# Side-chain swaps in an antibody Fv against an IrrE N-terminal-like domain protein

The binder, an antibody Fv, covered an aspartate-rich loop and the neighbouring strands and helices of an IrrE N-terminal-like domain-containing protein from Bacillales. All structures and binding effects were computed, so experiments might show otherwise.

Target sequence: MPNEIKVGGMIYSVVEKEAVIIDDDRNHAGKCNYTECQIELLSSLNPLRKEQTFFHELTHAILYEAGYMYDEHDEDLVDRFAIVAHQVFKDNWSNDVAVDVTMTYGGEEVSRKVHVTGSRL

Starting Fv: VH: QVQLVQSGAEVKKPGASVKVSCKASGYPLREAATHWVRQAPGQGLEWMGETLPRHGFATYNEKFKGKATMTRDTSTSTAYMELSSLRSEDTAVYYCTISVGGKGSGTYWGQGTLVTVSS VL: DIVMTQTPLSLSVTPGQPASISCRSSQSIVAENGITFIEWYLQKPGQSPKLLIYKLSNRFSGVPDRFSGSGSGTGFTLKISRVEAEDVGVYYCFQGLRIPLTFGGGTKLEIK

A model of the two together, with the target as the first chain:
Amino acid sequence: MPNEIKVGGMIYSVVEKEAVIIDDDRNHAGKCNYTECQIELLSSLNPLRKEQTFFHELTHAILYEAGYMYDEHDEDLVDRFAIVAHQVFKDNWSNDVAVDVTMTYGGEEVSRKVHVTGSRL
Amino acid sequence: QVQLVQSGAEVKKPGASVKVSCKASGYPLREAATHWVRQAPGQGLEWMGETLPRHGFATYNEKFKGKATMTRDTSTSTAYMELSSLRSEDTAVYYCTISVGGKGSGTYWGQGTLVTVSS
Amino acid sequence: DIVMTQTPLSLSVTPGQPASISCRSSQSIVAENGITFIEWYLQKPGQSPKLLIYKLSNRFSGVPDRFSGSGSGTGFTLKISRVEAEDVGVYYCFQGLRIPLTFGGGTKLEIK
């Protein structure tokens, strides 16, 4: 997870917490705090669920910075959008790149896939 | 008004699995954290894990990762916990609970499900 | 893991007399917003646990006002101002802030 993310003209910090509390209710997966520009993630989530939760809270931040008040954010819409947005990012900006390498050995062409891993986030 | 009704007692052999159900009424399951707690015979209470509100993501006590799988079906208002690779030390009463926030705050418990594992 | 230590392990009380049960956490269970996530439960013989107190001092619906919770930081107390026969059972404290969530070891209350 990044330590911060720029949303429009604002910079949101991204923090992991042992408890994420909304309306005095414990054990939430994540929270977007618009006043503090902070995205909170529950530290006990497995890595993929933490990424999914990050996209959920990021969607809230995007809607807020686009001018939608927090009470206009439909949680079901946000969740469905975030699930697909997460997958779009994973599918199109993956660090895992497969490259076909073609070689000639003894007059014969041989090809194989080589995986290249790098950090883009 | 919040009520949790669990499936009946189970007797299983070592190596089998069991799936305990917990049907909630009087509060929308989607909006609550559902917890699972076990109590071995003559012992105290042990928290096993939970499913979070909304998405239903599970978080586990490390002791039960790989052993327990916690899920729910909000359309039938039913939570589930599956225990795999049962051993005699898994013999216990298993409780579901839900924690609700806001007005009417509190934690509600099911009646418990005795799972007995014997050879 | 946060260890919840209850004392005493058992308690015999004459009906009408007060009782006090202590619970100590190995770490603070006070959230950043000031809420203390401690709960108290009573498990009567043959029954599931029932919530008595949540968020330090709030009585759950239907719980008599002779039950009260208090404490700060790492030390917590459940008090029963006048013990009745129906109060017999095992009392558990519980912290609901930090995963894994944890119960105390239990305190058995009996009538003398």
């Amino acid at each position: 997870m990044p330590n911060e993310i720029k949303v429009g003209g604002m910079i949101y910090s991204v923090v992991e917490k042992e408890a994420v509390i909304i309306d005095d209710d414990r054990n939430h997966a994540g929270k977007c705090n618009y006043t503090e520009c902070q995205i909170e993630l529950l530290s006990s989530l497995n890595p993929l669920r933490k990424e999914q939760t990050f996209f959920h809270e990021l969607t809230h931040a995007i809607l807020y910075e686009a001018g939608y008040m927090y009470d206009e954010h439909d949680e079901d819409l946000v969740d469905r959008f975030a699930i697909v947005a997460h997958q779009v990012f994973k599918d199109n900006w993956s660090n895992d790149v497969a490259v076909d390498v073609t070689m000639t050995y003894g007059g014969e062409e041989v090809s194989r896939k080589v995986h290249v891993t790098g950090s883009r986030l | 008004q919040v009520q949790l009704v669990q499936s009946g007692a189970e007797v299983k052999k070592p190596g089998a699995s069991v799936k305990v159900s917990c049907k909630a009424s009087g509060y929308p399951l989607r909006e609550a954290a559902t917890h699972w707690v076990r109590q071995a015979p003559g012992q105290g209470l042990e928290w096993m894990g939970e499913t979070l509100p909304r998405h239903g993501f599970a978080t586990y006590n490390e002791k039960f990762k790989g052993k327990a799988t916690m899920t729910r079906d909000t359309s039938t208002s039913t939570a589930y916990m599956e225990l795999s690779s049962l051993r005699s030390e898994d013999t216990a009463v298993y409780y579901c609970t839900i924690s609700v926030g806001g007005k009417g705050s509190g934690t509600y418990w099911g009646q418990g499900t005795l799972v007995t594992v014997s050879s | 893991d946060i260890v919840m230590t209850q004392t005493p392990l058992s308690l015999s009380v004459t009906p009408g007399q007060p009782a006090s049960i202590s619970c100590r956490s190995s770490q603070s269970i006070v959230a950043e917003n000031g809420i203390t996530f401690i709960e108290w439960y009573l498990q009567k013989p043959g029954q599931s646990p029932k919530l008595l107190i949540y968020k330090l001092s709030n009585r759950f619906s239907g719980v008599p006002d002779r039950f009260s919770g208090s404490g700060s930081g790492t030390g917590f107390t459940l008090k029963i101002s006048r013990v009745e026969a129906e109060d017999v059972g095992v009392y558990y404290c519980f912290q609901g802030l930090r995963i894994p969530l944890t119960f105390g070891g239990g305190t058995k209350l009996e009538i003398k």

Numbering is sequential along each chain. Binder residues are marked VH or VL, and unmarked residues belong to the target. Each trial modified the best design so far, called the parent.

## Trial 1: VH His35Ser + VL Arg98Lys

This form was predicted to grip the target about as tightly as the parent and was not kept. VL Lys98 preserved the arginine's salt bridge to Glu18, while VH Ser35 gave up only glancing contacts with Arg26 and Asn27.

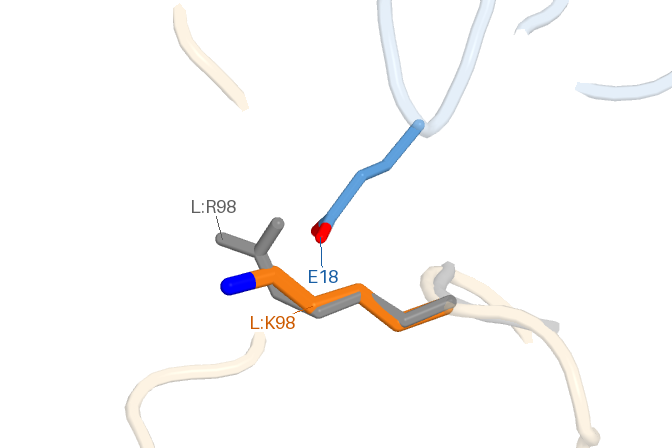
VL Arg98Lys beside Glu18, with the old side chain gray, the new one orange and the target blue. Only one of the repeated predictions is pictured each time, with dashes for its possible hydrogen bonds; some don't hold up in repeat predictions, and the text doesn't count them.

## Trial 2: VH Leu52Arg + VH Arg54Lys

Predicted affinity decreased relative to the parent. VH Leu52 had rested against Asn27 and Ala29, and VH Arg54 against Glu75. The variant could not be placed reliably on the target, so contacts could not explain the loss.

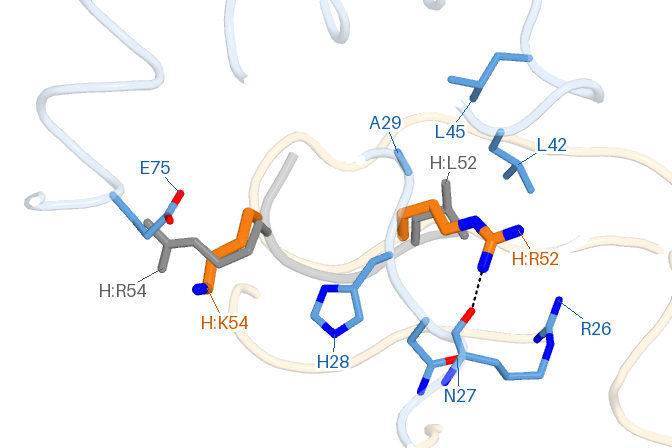
VH Leu52Arg + VH Arg54Lys, with Asn27, Ala29 and Glu75.

## Trial 3: VH Pro53Lys + VH Gly102Asp

Under these swaps, modelled affinity moved upward, and both were carried forward. VH Pro53 had only grazed Asn27 and His28, whereas the lysine formed a salt bridge with Asp25 and a backbone hydrogen bond with Asn27. VH Asp102 merely skirted Asp23 through Asp25, making the new charge pair the likelier cause, although neither swap was tested alone.

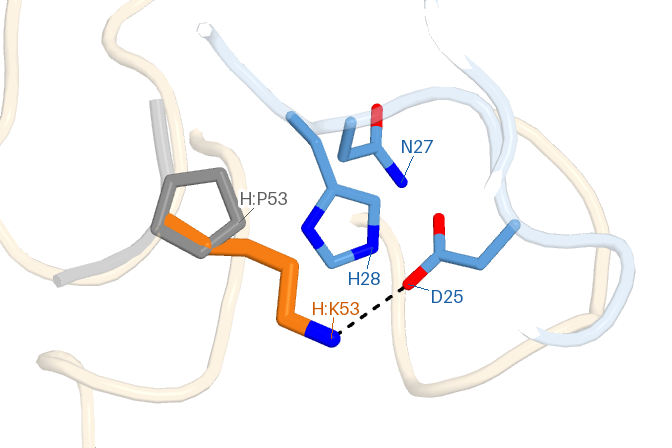
VH Pro53Lys, with Asp25, Asn27 and His28.

## Trial 4: VH Arg54Thr + VL Leu97Arg + VL Arg98Ser

In silico, affinity was on par with the parent, which was retained. The salt bridge to Glu18 passed from VL position 98 to VL Arg97, and VL Ser98 hydrogen-bonded to the same glutamate. VH Thr54 lost the contact with Glu75.

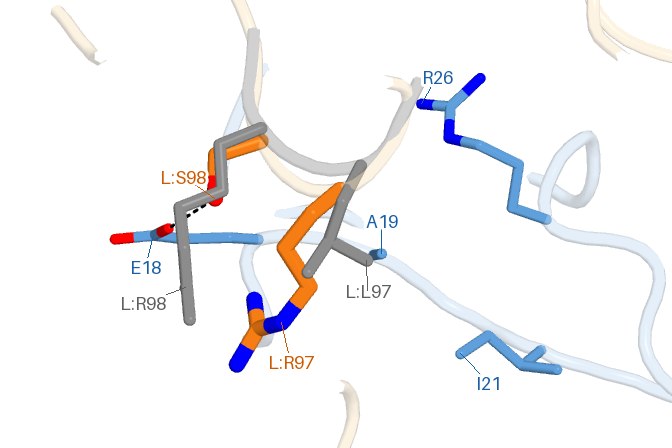
VL Leu97Arg + VL Arg98Ser, with Glu18 and Ala19.

## Trial 5: VL Phe37Tyr

Adding VL Phe37Tyr was predicted to tighten binding, and the variant became the parent. The ring stayed against Ile21, traded contact with Arg26 for Asp24, and gained a hydrogen bond to the Asp24 backbone. The added hydroxyl probably anchored the loop without sacrificing aromatic packing. Nearby, VL Lys55 switched from a backbone hydrogen bond to a salt bridge with Asp24.

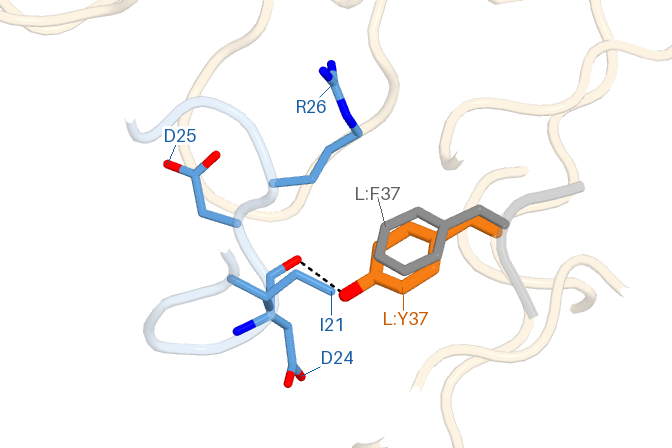
VL Phe37Tyr, with Ile21, Asp24 and Arg26.

## Trial 6: VH Lys53Arg + VH His55Gln

Computed affinity seemed about the same, and the parent stood. VH Arg53 maintained the Asp25 salt bridge and exchanged the backbone bond with Asn27 for a hydrogen bond to His28. VH Gln55 largely lost the histidine's contacts with His56 and Asp79.

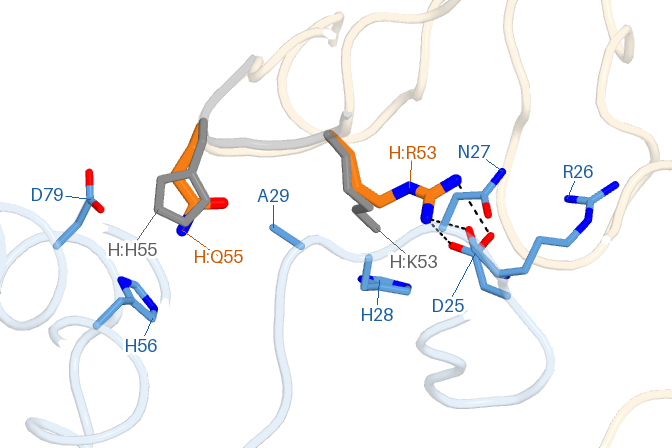
VH Lys53Arg + VH His55Gln, with Asp25, His28, His56 and Asp79.

## Trial 7: VH Ala33Gly + VH His55Gln

This form gripped the target more tightly in the model and became the parent. VH Gln55 hydrogen-bonded to both His56 and Asp79, where histidine had bonded only to Asp79. VH Gly33 eased away from Asn27, which gained a hydrogen bond with VH His35. Since the glutamine had brought no net gain in trial 6, the glycine or the combination may have mattered.

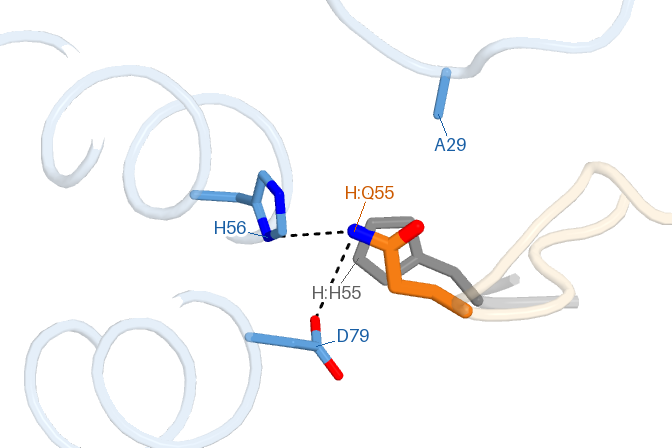
VH His55Gln, with His56 and Asp79.

## Trial 8: VH Leu52Ile + VL Tyr37His + VL Ile99Thr

Predicted affinity decreased sharply relative to the parent. VH Ile52 no longer reached Leu42, VL His37 lost the Asp24 backbone bond and most contact with Ile21, and VL Thr99 only brushed Ser44. Looser packing at several sites plausibly added up.

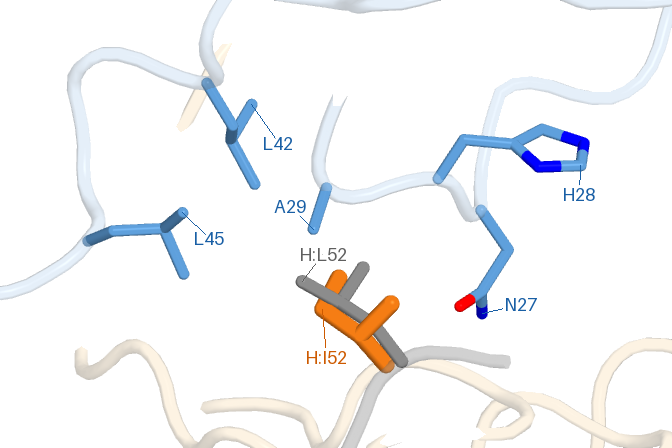
VH Leu52Ile, with Asn27, His28, Ala29 and Leu42.

## Trial 9: VH Phe57Val + VH Thr59Ile + VL Gly96Asn

Under these swaps, computed affinity moved downward. The smaller VH Val57 still met Leu45 and Arg49 but not Gln52, and VH Ile59 traded hydrogen bonds to Ser44 for nonpolar contact with Leu42 and Leu45. VL Asn96 still bonded to Arg26, hinting that the cost lay in VH.

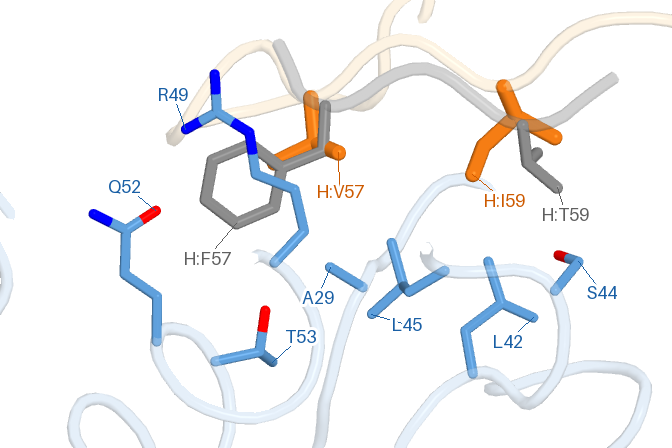
VH Phe57Val + VH Thr59Ile, with Ser44, Leu45, Arg49 and Gln52.

## Trial 10: VH Leu52Ile + VH Ser99Ala

In silico, affinity declined relative to the parent. The β-branched VH Ile52 missed His28 and Leu42, and VH Ala99 lacked the hydroxyl that had bonded to Asn27. Either loss could have contributed, as could the broken bonds from VH Gln55 to His56 and Asp79.

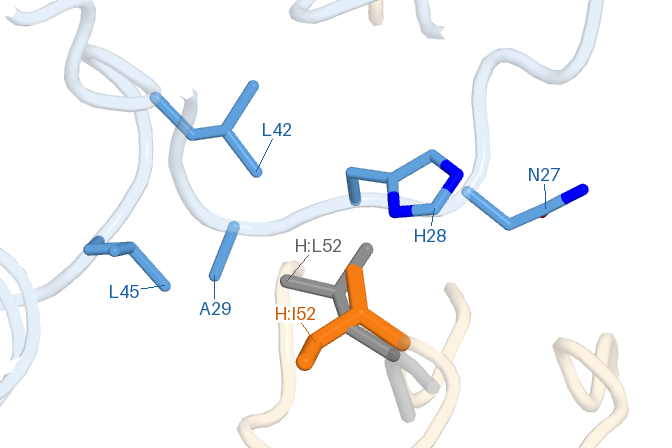
VH Leu52Ile, with Asn27, His28 and Leu42.

## Trial 11: VL Ile99Met

Adding VL Ile99Met made no clear difference to predicted binding, and it was not kept. Both side chains lay against Ser44, suggesting that either nonpolar shape fitted.

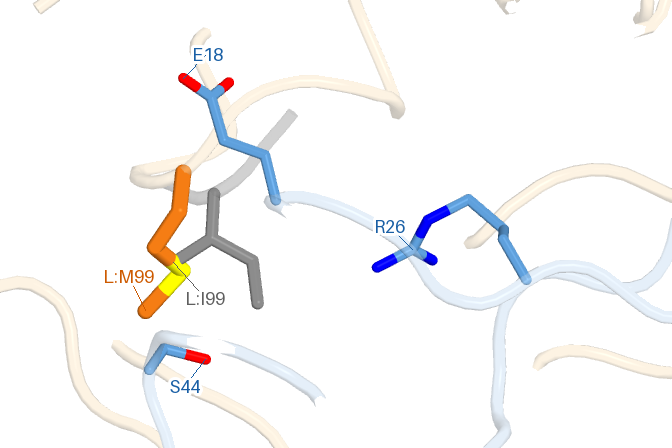
VL Ile99Met, with Glu18, Arg26 and Ser44.

## Trial 12: VL Ile35Val + VL Tyr37Gly + VL Leu97Arg

Modelled affinity appeared far lower than the parent's. VL Ile35 had touched Asp24, and VL Tyr37 had held both Ile21 and Asp24. No dependable bound structure emerged, but removal of the ring was the likeliest cause.

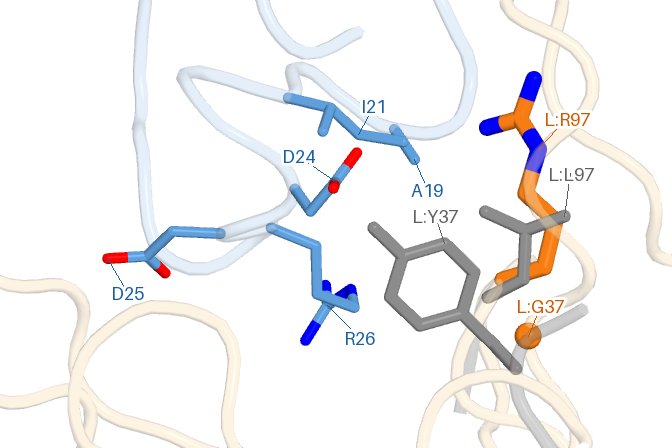
VL Leu97Arg + VL Tyr37Gly, with Ala19, Ile21 and Asp24.

## Trial 13: VH Lys53Glu + VL Tyr37Arg

This form was predicted to grip the target far less tightly. VH Glu53 put a negative charge beside Asp25, presumably turning attraction into repulsion. VL Arg37 kept the bond to the Asp24 backbone but lost the ring's packing against Ile21 and Asp24.

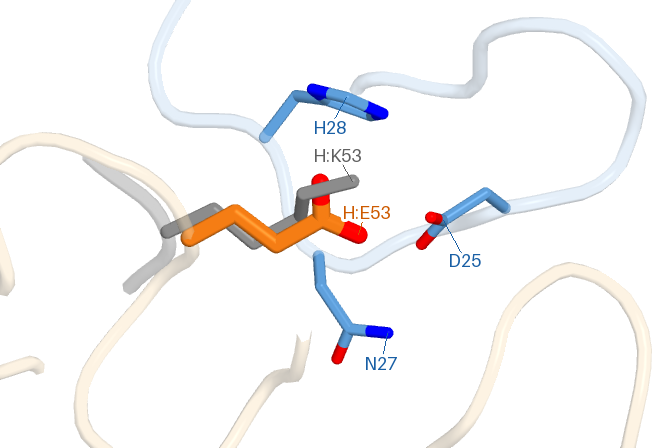
VH Lys53Glu, with Asp25 and Asn27.

## Trial 14: VH Gly101Lys + VL Leu97Asp

Computed affinity decreased steeply relative to the parent. Both positions had made only faint contacts; now VH Lys101 lay against Asp25 and the VL Asp97 backbone bonded to Arg26. Elsewhere, VH Leu52 lost His28 and VH Asp102 left Asp24. These shifts did not readily explain so large a drop.

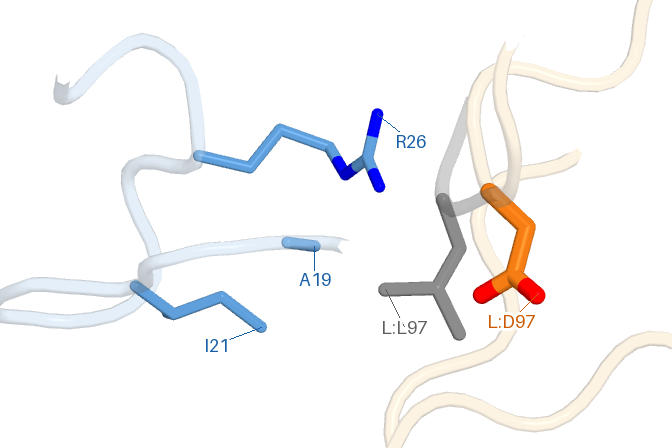
VL Leu97Asp, with Ala19, Ile21 and Arg26.

## Trial 15: VH Phe57Asp + VL Lys55His

Under these swaps, predicted affinity moved downward. VH Asp57 gained a salt bridge with Arg49 but gave up packing against Arg49 and Gln52, while VL His55 lost the salt bridge to Asp24. The new charge pair apparently could not repay the combined losses.

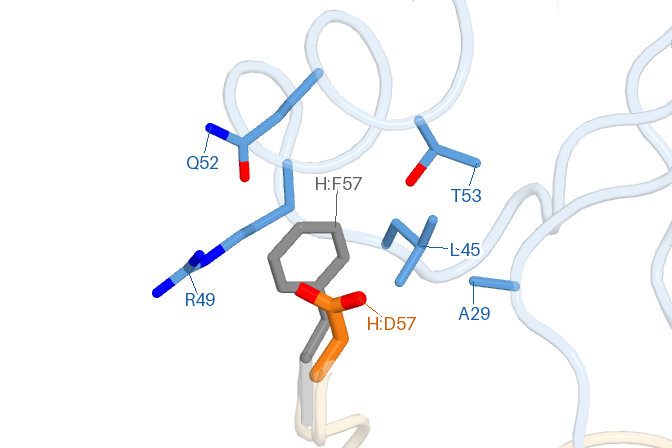
VH Phe57Asp, with Leu45, Arg49 and Gln52.

## Trial 16: VH Leu52Phe + VL Ile35Val + VL Arg98Met

In silico, affinity improved over the parent, and all three swaps were carried forward. VH Phe52 covered Asn27, His28, Ala29 and Leu42, as leucine had, while Asn27 rearranged its hydrogen bonds toward VH Glu50 and the VH Thr51 and VH Lys53 backbones. VL Val35 loosened contact with Asp24, and VL Met98 gave up the Glu18 salt bridge. A better fit around the ring was a plausible cause, though it was not isolated.

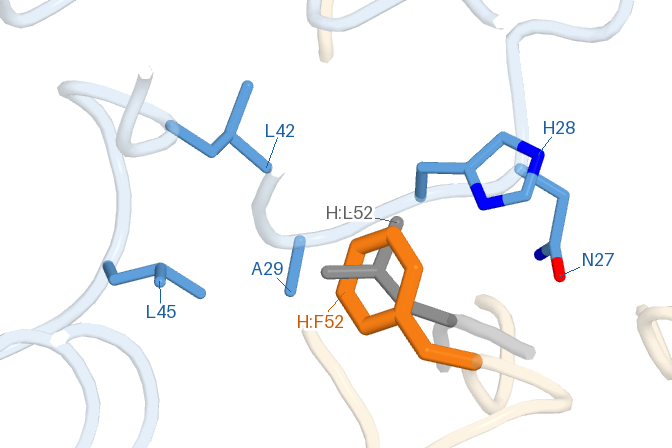
VH Leu52Phe, with Asn27, His28, Ala29 and Leu42.

## Trial 17: VH Gly33Ala + VL Tyr37Phe

Adding these two reversions was predicted to weaken binding. VL Phe37 kept its packing but lost the bond to the Asp24 backbone. VH Ala33 pressed against Asn27, which regained VH His35 as a partner at the expense of its newer bonds, suggesting that the methyl group crowded it.

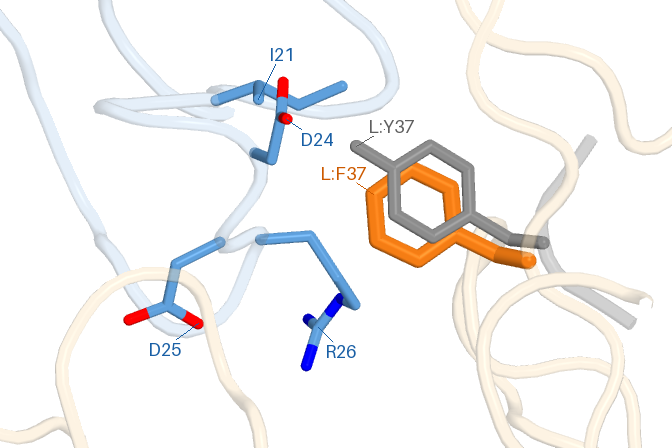
VL Tyr37Phe, with Ile21, Asp24 and Arg26.

## The resulting design

The trial 16 variant was the best overall, with a confidently modelled interface and far better predicted binding than the start. It carried VH Ala33Gly + Leu52Phe + Pro53Lys + His55Gln + Gly102Asp and VL Ile35Val + Phe37Tyr + Arg98Met.

Final Fv: VH: QVQLVQSGAEVKKPGASVKVSCKASGYPLREAGTHWVRQAPGQGLEWMGETFKRQGFATYNEKFKGKATMTRDTSTSTAYMELSSLRSEDTAVYYCTISVGDKGSGTYWGQGTLVTVSS VL: DIVMTQTPLSLSVTPGQPASISCRSSQSIVAENGVTYIEWYLQKPGQSPKLLIYKLSNRFSGVPDRFSGSGSGTGFTLKISRVEAEDVGVYYCFQGLMIPLTFGGGTKLEIK

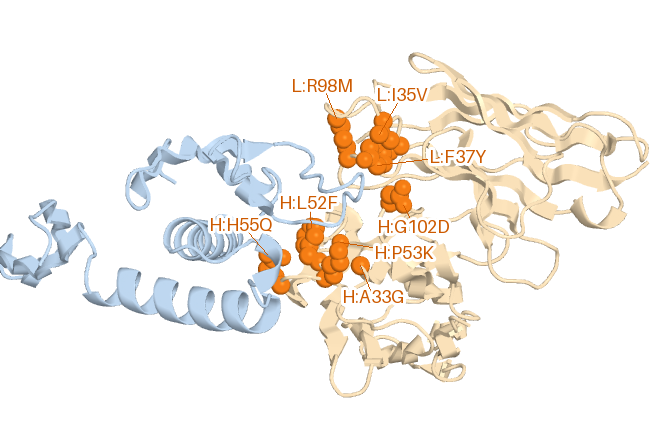
The final complex, with the target pale blue, the binder pale orange and side chains that differ from the start as orange spheres.

## What the target wants from a binder

The predictions favored holding the target's Ile21 to Ala29 loop with both chains. Tyrosine at VL 37, the only gain traced to a single swap, offered a ring for Ile21 and a hydrogen bond for the Asp24 backbone. Positive side chains at VH 53 and VL 55 paired with Asp25 and Asp24, respectively. Phenylalanine at VH 52 spanned Asn27 to Leu42, while glycine at VH 33 appeared to leave Asn27 room for hydrogen bonds. Beyond the loop, phenylalanine at VH 57 covered Leu45, Arg49 and Gln52, whereas VL 98 tolerated varied side chains.

The predictions disfavored designs with acidic residues at VH 53, VH 57 or VL 97, isoleucine or arginine at VH 52, valine at VH 57, or histidine, glycine or arginine at VL 37. Each of these came with other swaps, so their individual costs remained uncertain.